# Varying a minibinder against a truffle cyanovirin-N homolog

The starting design was a 93-residue minibinder that laid a β-sheet against the cyanovirin-N homolog from Tuber borchii, at a site made mostly of loops and strands.

Target: MSYADSSRNAVLTNGGRTLRAECRNADGNWVTSELDLDTCIGNPNGFLGWGMQNFSHSSEDIKLEEGGRKLTCRPKTVDGGFRERQGIDLNRIQNVNGRLVFQ

Starting binder: QKTEKLKMKLKSGKVLDVTIISEPQYVERDGKEHKVQMFFARANVKNLSKKEIEELAKKMKKEIKKRLDKKKEYDFEQVIKNGTLFIHAVEKV

Backbone model:
């Protein structure tokens, strides 16, 4: 279960840092919502991790895939190199009454 | 994803809060994407000596090993960044 089950037109903005989507609220209306992914995703030495911060500061080629259900990028390691593409399911992002939230 | 919080006591008597996270990760190898289970542990080590950090890392690795799928192989990686010790066990693909 993820926000994508009840949202449409998901895109990344601000260089891949921000998720924006039209989310269906409890009244059945589509409202635009944004979530700053740097508040909830980090880069622990070239992997992606929930409950951490600032993944975009050390990641390249950030992409949204599978209709908004997956985030991929090339994260930088502490040694300064970039890993091959890594990704995580965006299943910790929910649509709560038209708002994107990390849960 | 599964998050667990543990307390680990060192020989010095210090008690460290350790977070262990298990989550799927997509990794690309030779142009092909693989979905793997990654285990990840972290702890604040700003006030620890080198010996204490080594002791803590061993304890963290031991706890991660308890959670691994015995039918799979994992690569362990360890890094300290901004006073935080990170340990990863990443399924080999």

At the sheet's edge, binder Tyr26 and Glu28 paired backbone to backbone with target Gly87 and Arg85. The sheet's face covered target Pro44, Phe47 and Met52, while salt bridges reached target Lys70, Arg83 and Asp89.

All structures and effects described here were computed, and none was confirmed by experiment. Each step was compared with the parent sequence, the best design up to that point, and only favored substitutions were carried forward.

Step 1. Glu23→Gln changed a residue in the binder's second strand that only grazed target Leu48, Gly49 and Trp50. The substitution was predicted to improve binding and entered the parent sequence. Gln23 hydrogen-bonded to the backbone of target Leu48 and Trp50. An amide can donate hydrogen bonds as well as accept them, which probably suited this loop better than a carboxylate.

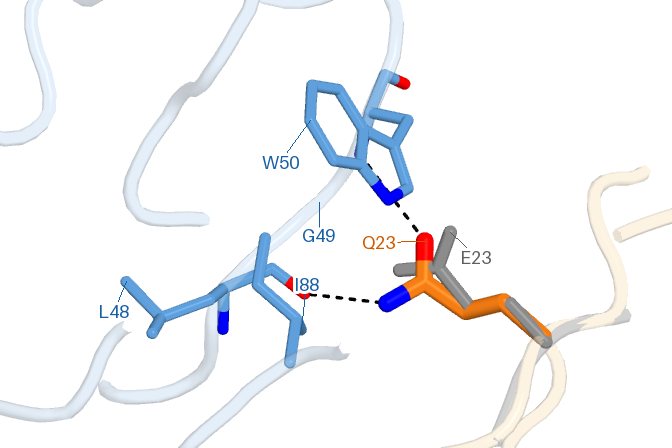
Glu23→Gln near target Leu48, Gly49 and Trp50, with the old side chain gray, the new one orange and target residues blue. The close-ups each come from a single predicted structure, whose polar contacts are dashed; the text counts only contacts that most of the models share.

Step 2. Val27→Leu, Arg29→Thr and Glu33→Asp came together. The valine had rested on target Gln86, the arginine had brushed target Glu84, and the glutamate had formed a salt bridge with target Lys70. The calculation disfavored the set. The bridge survived, but Leu27 lay against target Phe47 instead, and binder Gln25 lost a hydrogen bond to target Gln86. A looser hold there may have contributed.

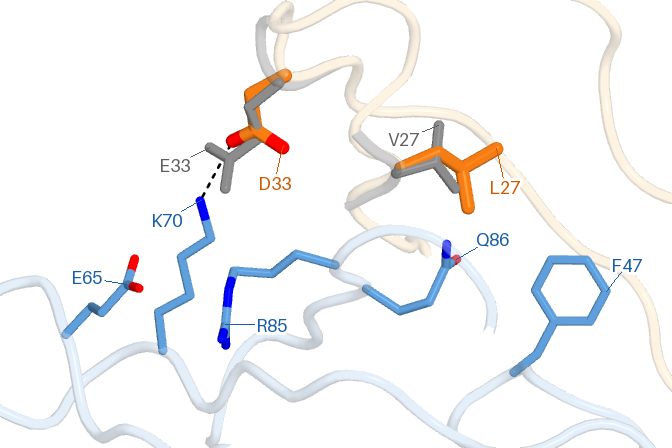
Val27→Leu and Glu33→Asp with target Phe47, Lys70 and Gln86.

Step 3. Arg29→Lys, beside target Glu84, accompanied Phe86→Tyr and His88→Ile, at fifth-strand positions that both touched target Pro44. Binding was predicted to improve greatly, and all three were kept. Lys29 made a backbone hydrogen bond to target Glu84, Tyr86 added contact with target Met52, and Ile88 reached target Phe47. Better coverage of the nonpolar patch was a plausible cause, though no substitution was tested alone.

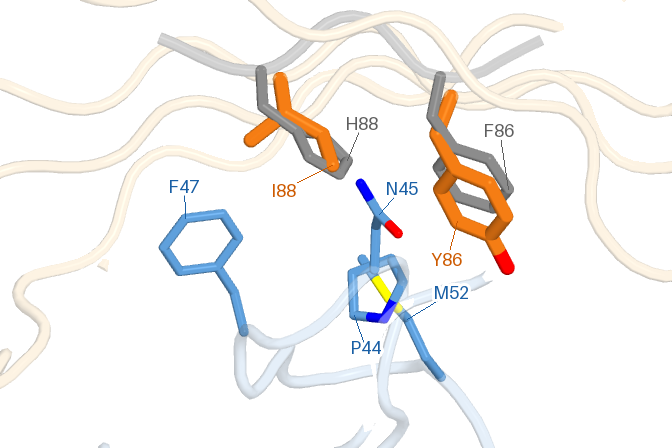
His88→Ile and Phe86→Tyr with target Pro44, Phe47 and Met52.

Step 4. Gln1→Asp altered the binder's first residue, which touched target Trp50 and Arg92, while Arg42→Phe replaced a side chain lying on target Met52. Predicted binding was essentially unchanged. Phe42 kept the methionine contact, and Asp1 and binder Thr3 hydrogen-bonded to target Asn91 and Arg92, respectively, in what looked like an even trade.

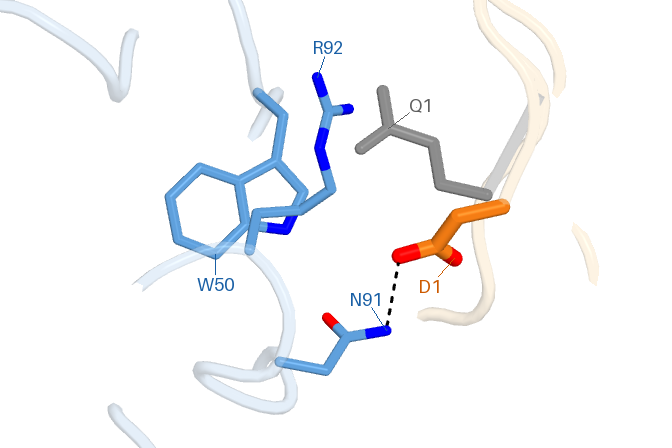
Gln1→Asp beside target Trp50, Asn91 and Arg92.

Step 5. Gln23→Val replaced the amide bonded to target Leu48 and Trp50, and Val79→Gln changed a fourth-strand contact with target Asn45 and Val78. The pair was predicted to impair binding severely. Gln79 gained a hydrogen bond to the backbone of target Asn45, but Val23 scarcely reached target Leu48. Valine's side chain cannot hydrogen-bond, so in light of step 1, position 23 was the likelier cause.

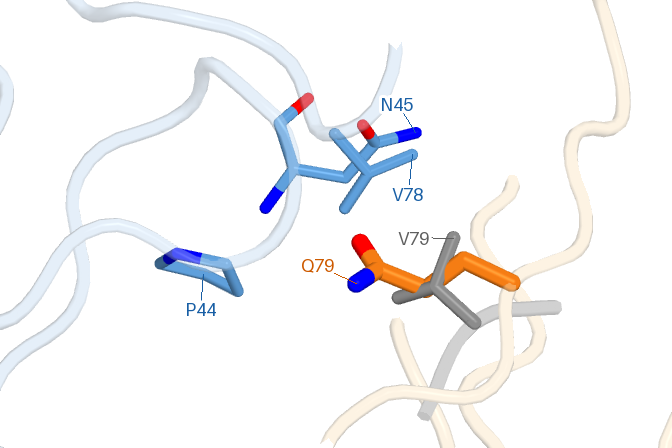
Val79→Gln near target Pro44, Asn45 and Val78.

Step 6. Met38→Val and Arg42→Phe changed third-strand residues resting on target Phe47 and Met52, respectively. The calculation had no real preference, so the parent sequence stood. Phe42 still met the methionine, while Val38 made no lasting contact. Other binder residues also covered target Phe47, perhaps making Met38 dispensable.

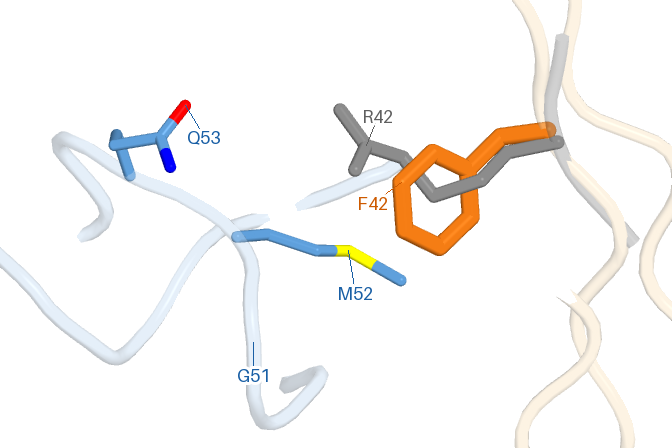
Arg42→Phe with target Gly51, Met52 and Gln53.

Step 7. Lys81→Ile was paired with Tyr86→Phe. The lysine had touched target Val78 and bonded to the backbone of target Asn43, and the tyrosine had covered target Pro44 and Met52. Little changed in predicted binding. Ile81 exchanged the hydrogen bond for contact with target Pro44, and Phe86 kept the tyrosine's partners, suggesting that the hydroxyl added in step 3 mattered little.

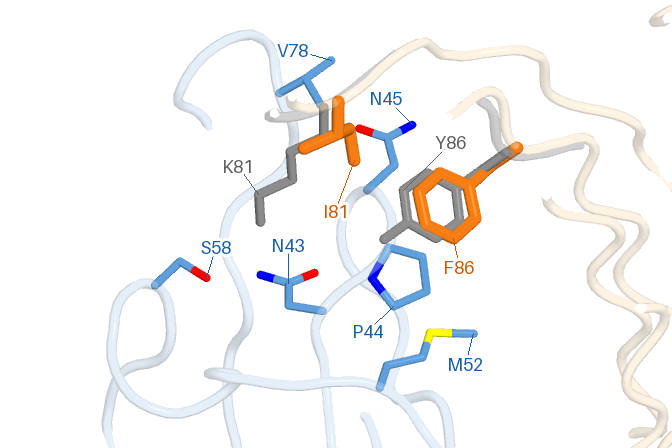
Lys81→Ile and Tyr86→Phe among target Asn43, Pro44, Met52 and Val78.

Step 8. Glu28→Tyr, at a position paired with target Arg85, came with Arg42→Leu, over target Met52. The variant was neither favored nor disfavored by the calculation. Both new residues preserved the old contacts. The pairing at position 28 ran through the backbone, which may explain its tolerance of a very different side chain.

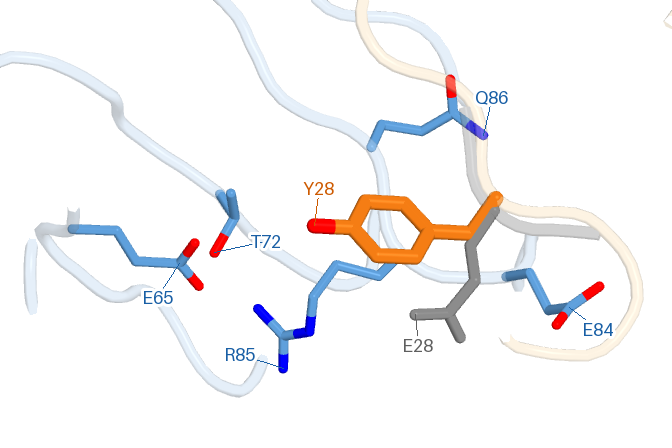
Glu28→Tyr alongside target Glu84, Arg85 and Gln86.

Step 9. Gln1→Asp, next to target Trp50 and Arg92, returned with Gln25→Gly, which removed a side chain touching target Phe47 and Leu48 and bonded to target Gln86. The calculation favored this pair, and it joined the parent sequence. Asp1 bonded to target Asn91 and leaned on target Arg92, which also bonded to binder Thr3, while Gly25 just skimmed target Gly87. Asp1 had brought no gain in step 4's combination, hinting at a role for the glycine, but the contacts did not explain why.

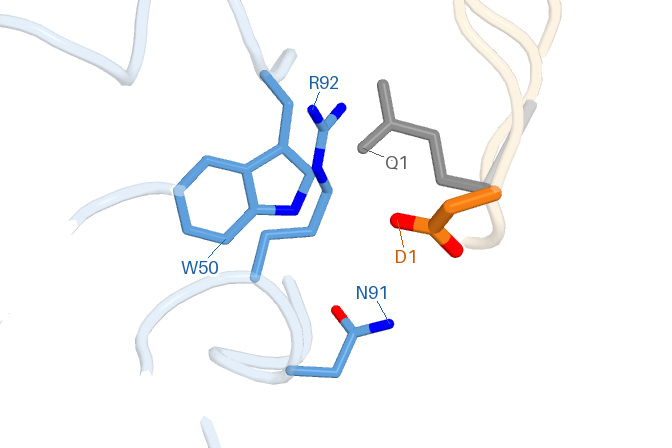
Gln1→Asp with target Trp50, Asn91 and Arg92.

Step 10. Glu33→Trp replaced an acid that bridged to target Lys70 but sat near the like charges of target Glu65 and Glu66. Predicted binding stayed about level. Trp33 spread across target Lys70, Thr72, Arg85 and Gln86. The added surface and relief from repulsion may have been offset by losing the salt bridge and some packing by binder Tyr26 and Val27.

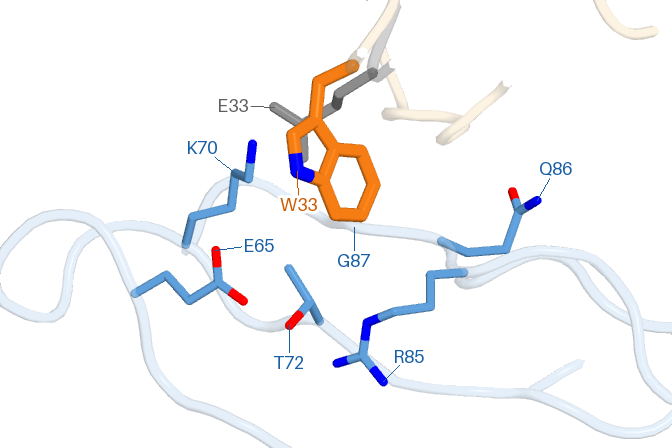
Glu33→Trp near target Lys70, Thr72, Arg85 and Gln86.

Step 11. Phe40→Leu removed a ring that covered target Pro44, Phe47, Gly49 and Met52, and Arg42→Thr shortened its neighbor on that methionine. Together they were predicted to impair binding. Leu40 reached only target Met52, which Thr42 hardly touched. The smaller side chains probably left the nonpolar patch underfilled.

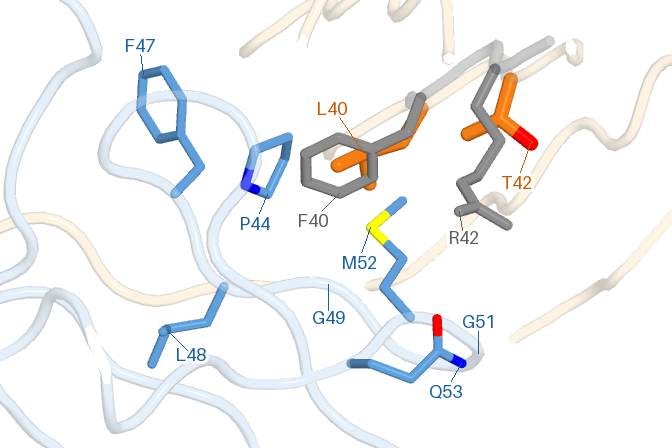
Phe40→Leu and Arg42→Thr with target Pro44, Phe47, Gly49 and Met52.

Step 12. Lys29→Asn, Val79→Tyr and Ile80→Leu were combined. The valine had sat against target Asn45 and Val78, whereas the lysine and isoleucine had merely brushed target Glu84 and Val78, respectively. The calculation found no appreciable difference. Tyr79 added contact with target Pro44 and a bond to the backbone of target Asn45, Asn29 made a backbone hydrogen bond to target Glu84, and Leu80 had no stable partner. Contacts lost by binder Lys81 and Tyr86 possibly canceled the gains.

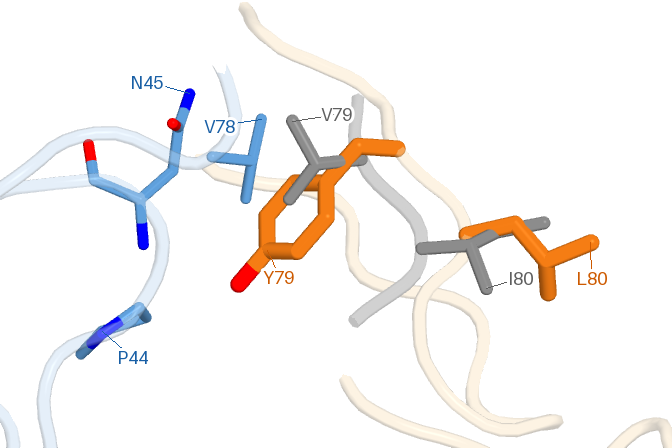
Val79→Tyr and Ile80→Leu with target Pro44, Asn45 and Val78.

Step 13. Asp1→Ser and Thr3→Gln changed the hydrogen-bond partners of target Asn91 and Arg92, while Phe40→Tyr added a hydroxyl to the ring on the nonpolar patch. The net predicted effect was negligible. Ser1 bonded to target Arg92 as Gln3 largely let go. Tyr40 retained the ring's contacts and bonded to the backbone of target Leu48, suggesting that either aromatic residue could fit.

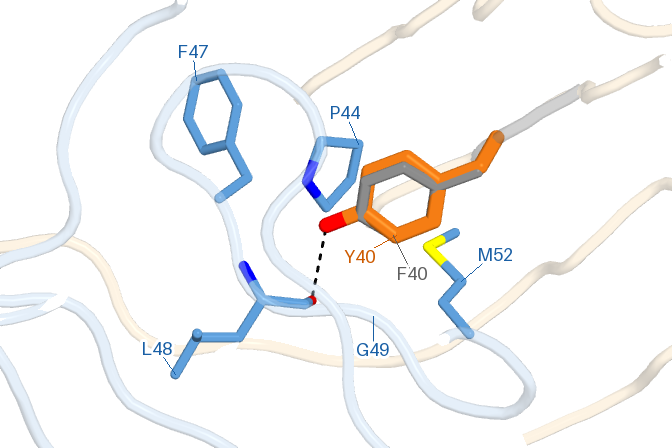
Phe40→Tyr among target Pro44, Phe47, Leu48 and Met52.

Step 14. Tyr26→Asn replaced a ring lying along target Lys70, Gly87, Ile88 and Asp89, and Glu33→Ser removed the acid bridging to that lysine. This variant was disfavored by the calculation. Asn26 kept the backbone pairing but lost target Ile88 and the hydrogen bond to target Asp89, and Ser33 fell almost out of the lysine's reach. Either shortening could have been responsible.

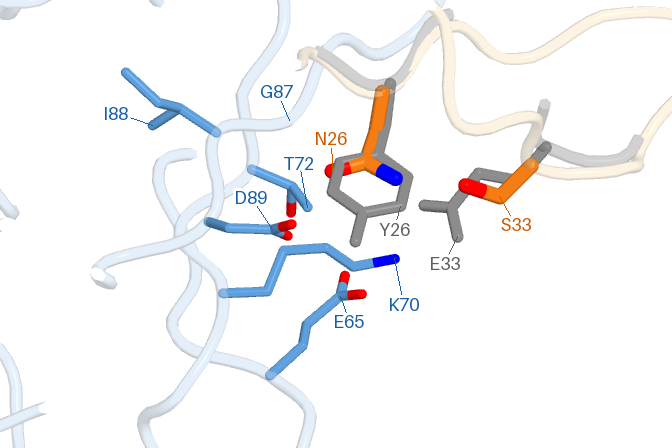
Tyr26→Asn and Glu33→Ser with target Lys70, Gly87, Ile88 and Asp89.

Step 15. Asp30→His altered a binder loop residue at the fringe of target Glu84, and Val79→His revisited the contact with target Asn45 and Val78. Binding was predicted to remain much the same. Each histidine kept its predecessor's contacts, consistent with fairly permissive positions.

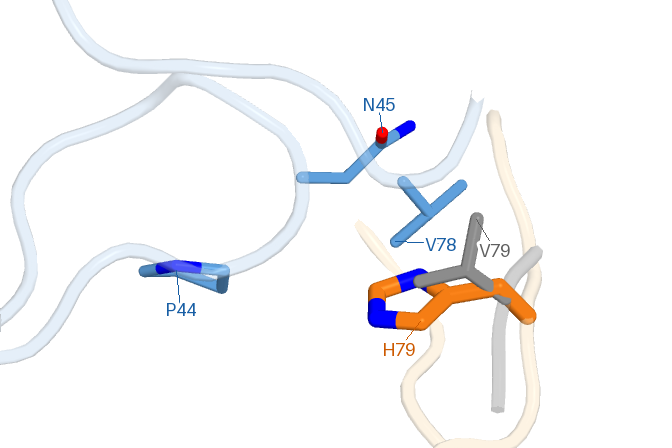
Val79→His beside target Pro44, Asn45 and Val78.

Step 16. Phe40→Thr, on its own, replaced the ring spanning target Pro44, Phe47, Gly49 and Met52. The calculation strongly disfavored it. Thr40 touched only the methionine, and binder Gln23 lost its bond to target Leu48. As step 11 had suggested, this patch seemed to need a broad ring, which may also have steadied neighboring contacts.

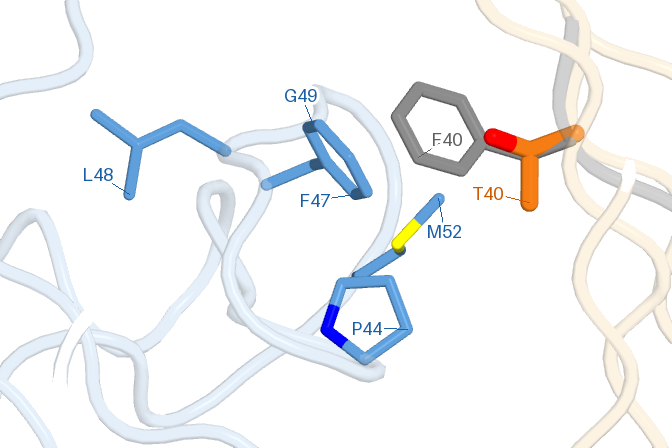
Phe40→Thr with target Pro44, Phe47, Gly49 and Met52.

Step 17. Tyr26→His exchanged the ring lying on target Lys70, Gly87, Ile88 and Asp89 for a smaller one. Predicted binding held steady, and the parent sequence was retained. His26 preserved those contacts, including the hydrogen bond to target Asp89, so a flat ring able to donate a hydrogen bond appeared sufficient.

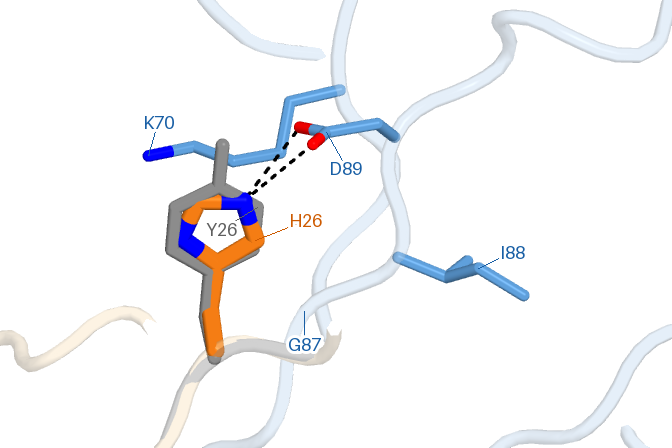
Tyr26→His alongside target Lys70, Gly87, Ile88 and Asp89.

The best design overall came from step 9 and carried Gln1→Asp, Glu23→Gln, Gln25→Gly, Arg29→Lys, Phe86→Tyr and His88→Ile. It was predicted to bind far better than the start, with a confidently modeled interface.

Final binder: DKTEKLKMKLKSGKVLDVTIISQPGYVEKDGKEHKVQMFFARANVKNLSKKEIEELAKKMKKEIKKRLDKKKEYDFEQVIKNGTLYIIAVEKV

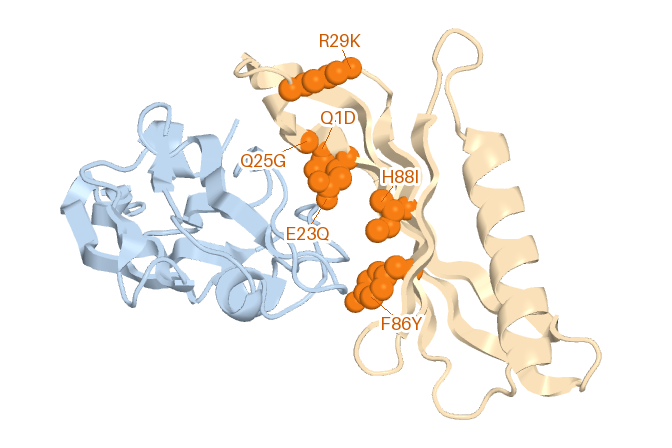
The final complex, with the target pale blue, the binder pale orange and side chains that differ from the start as orange spheres.

Against this target, the predictions favored an aromatic ring, Phe or Tyr, at binder position 40 to cover the patch around target Pro44, Phe47 and Met52. Binder Ile88 and a ring at position 86 shared that patch in the most strongly favored combination. Beside it, they favored Gln at binder position 23, whose amide bonded to the backbone of target Leu48 and Trp50.

Along the sheet's edge, the favored designs kept backbone pairing with target Arg85 and Gly87, a hydrogen-bonding ring at binder position 26, and salt bridges from binder Lys35 and Glu77, which were never varied. Binder positions 28, 38, 42 and 79 accepted quite different side chains, and extra contacts alone did not ensure a predicted gain.

The calculation argued most clearly against a smaller, nonaromatic residue at binder position 40 or losing the amide at 23. Shortening binder residues 26 and 33 together was also disfavored, as was combining Leu27, Thr29 and Asp33 in the binder.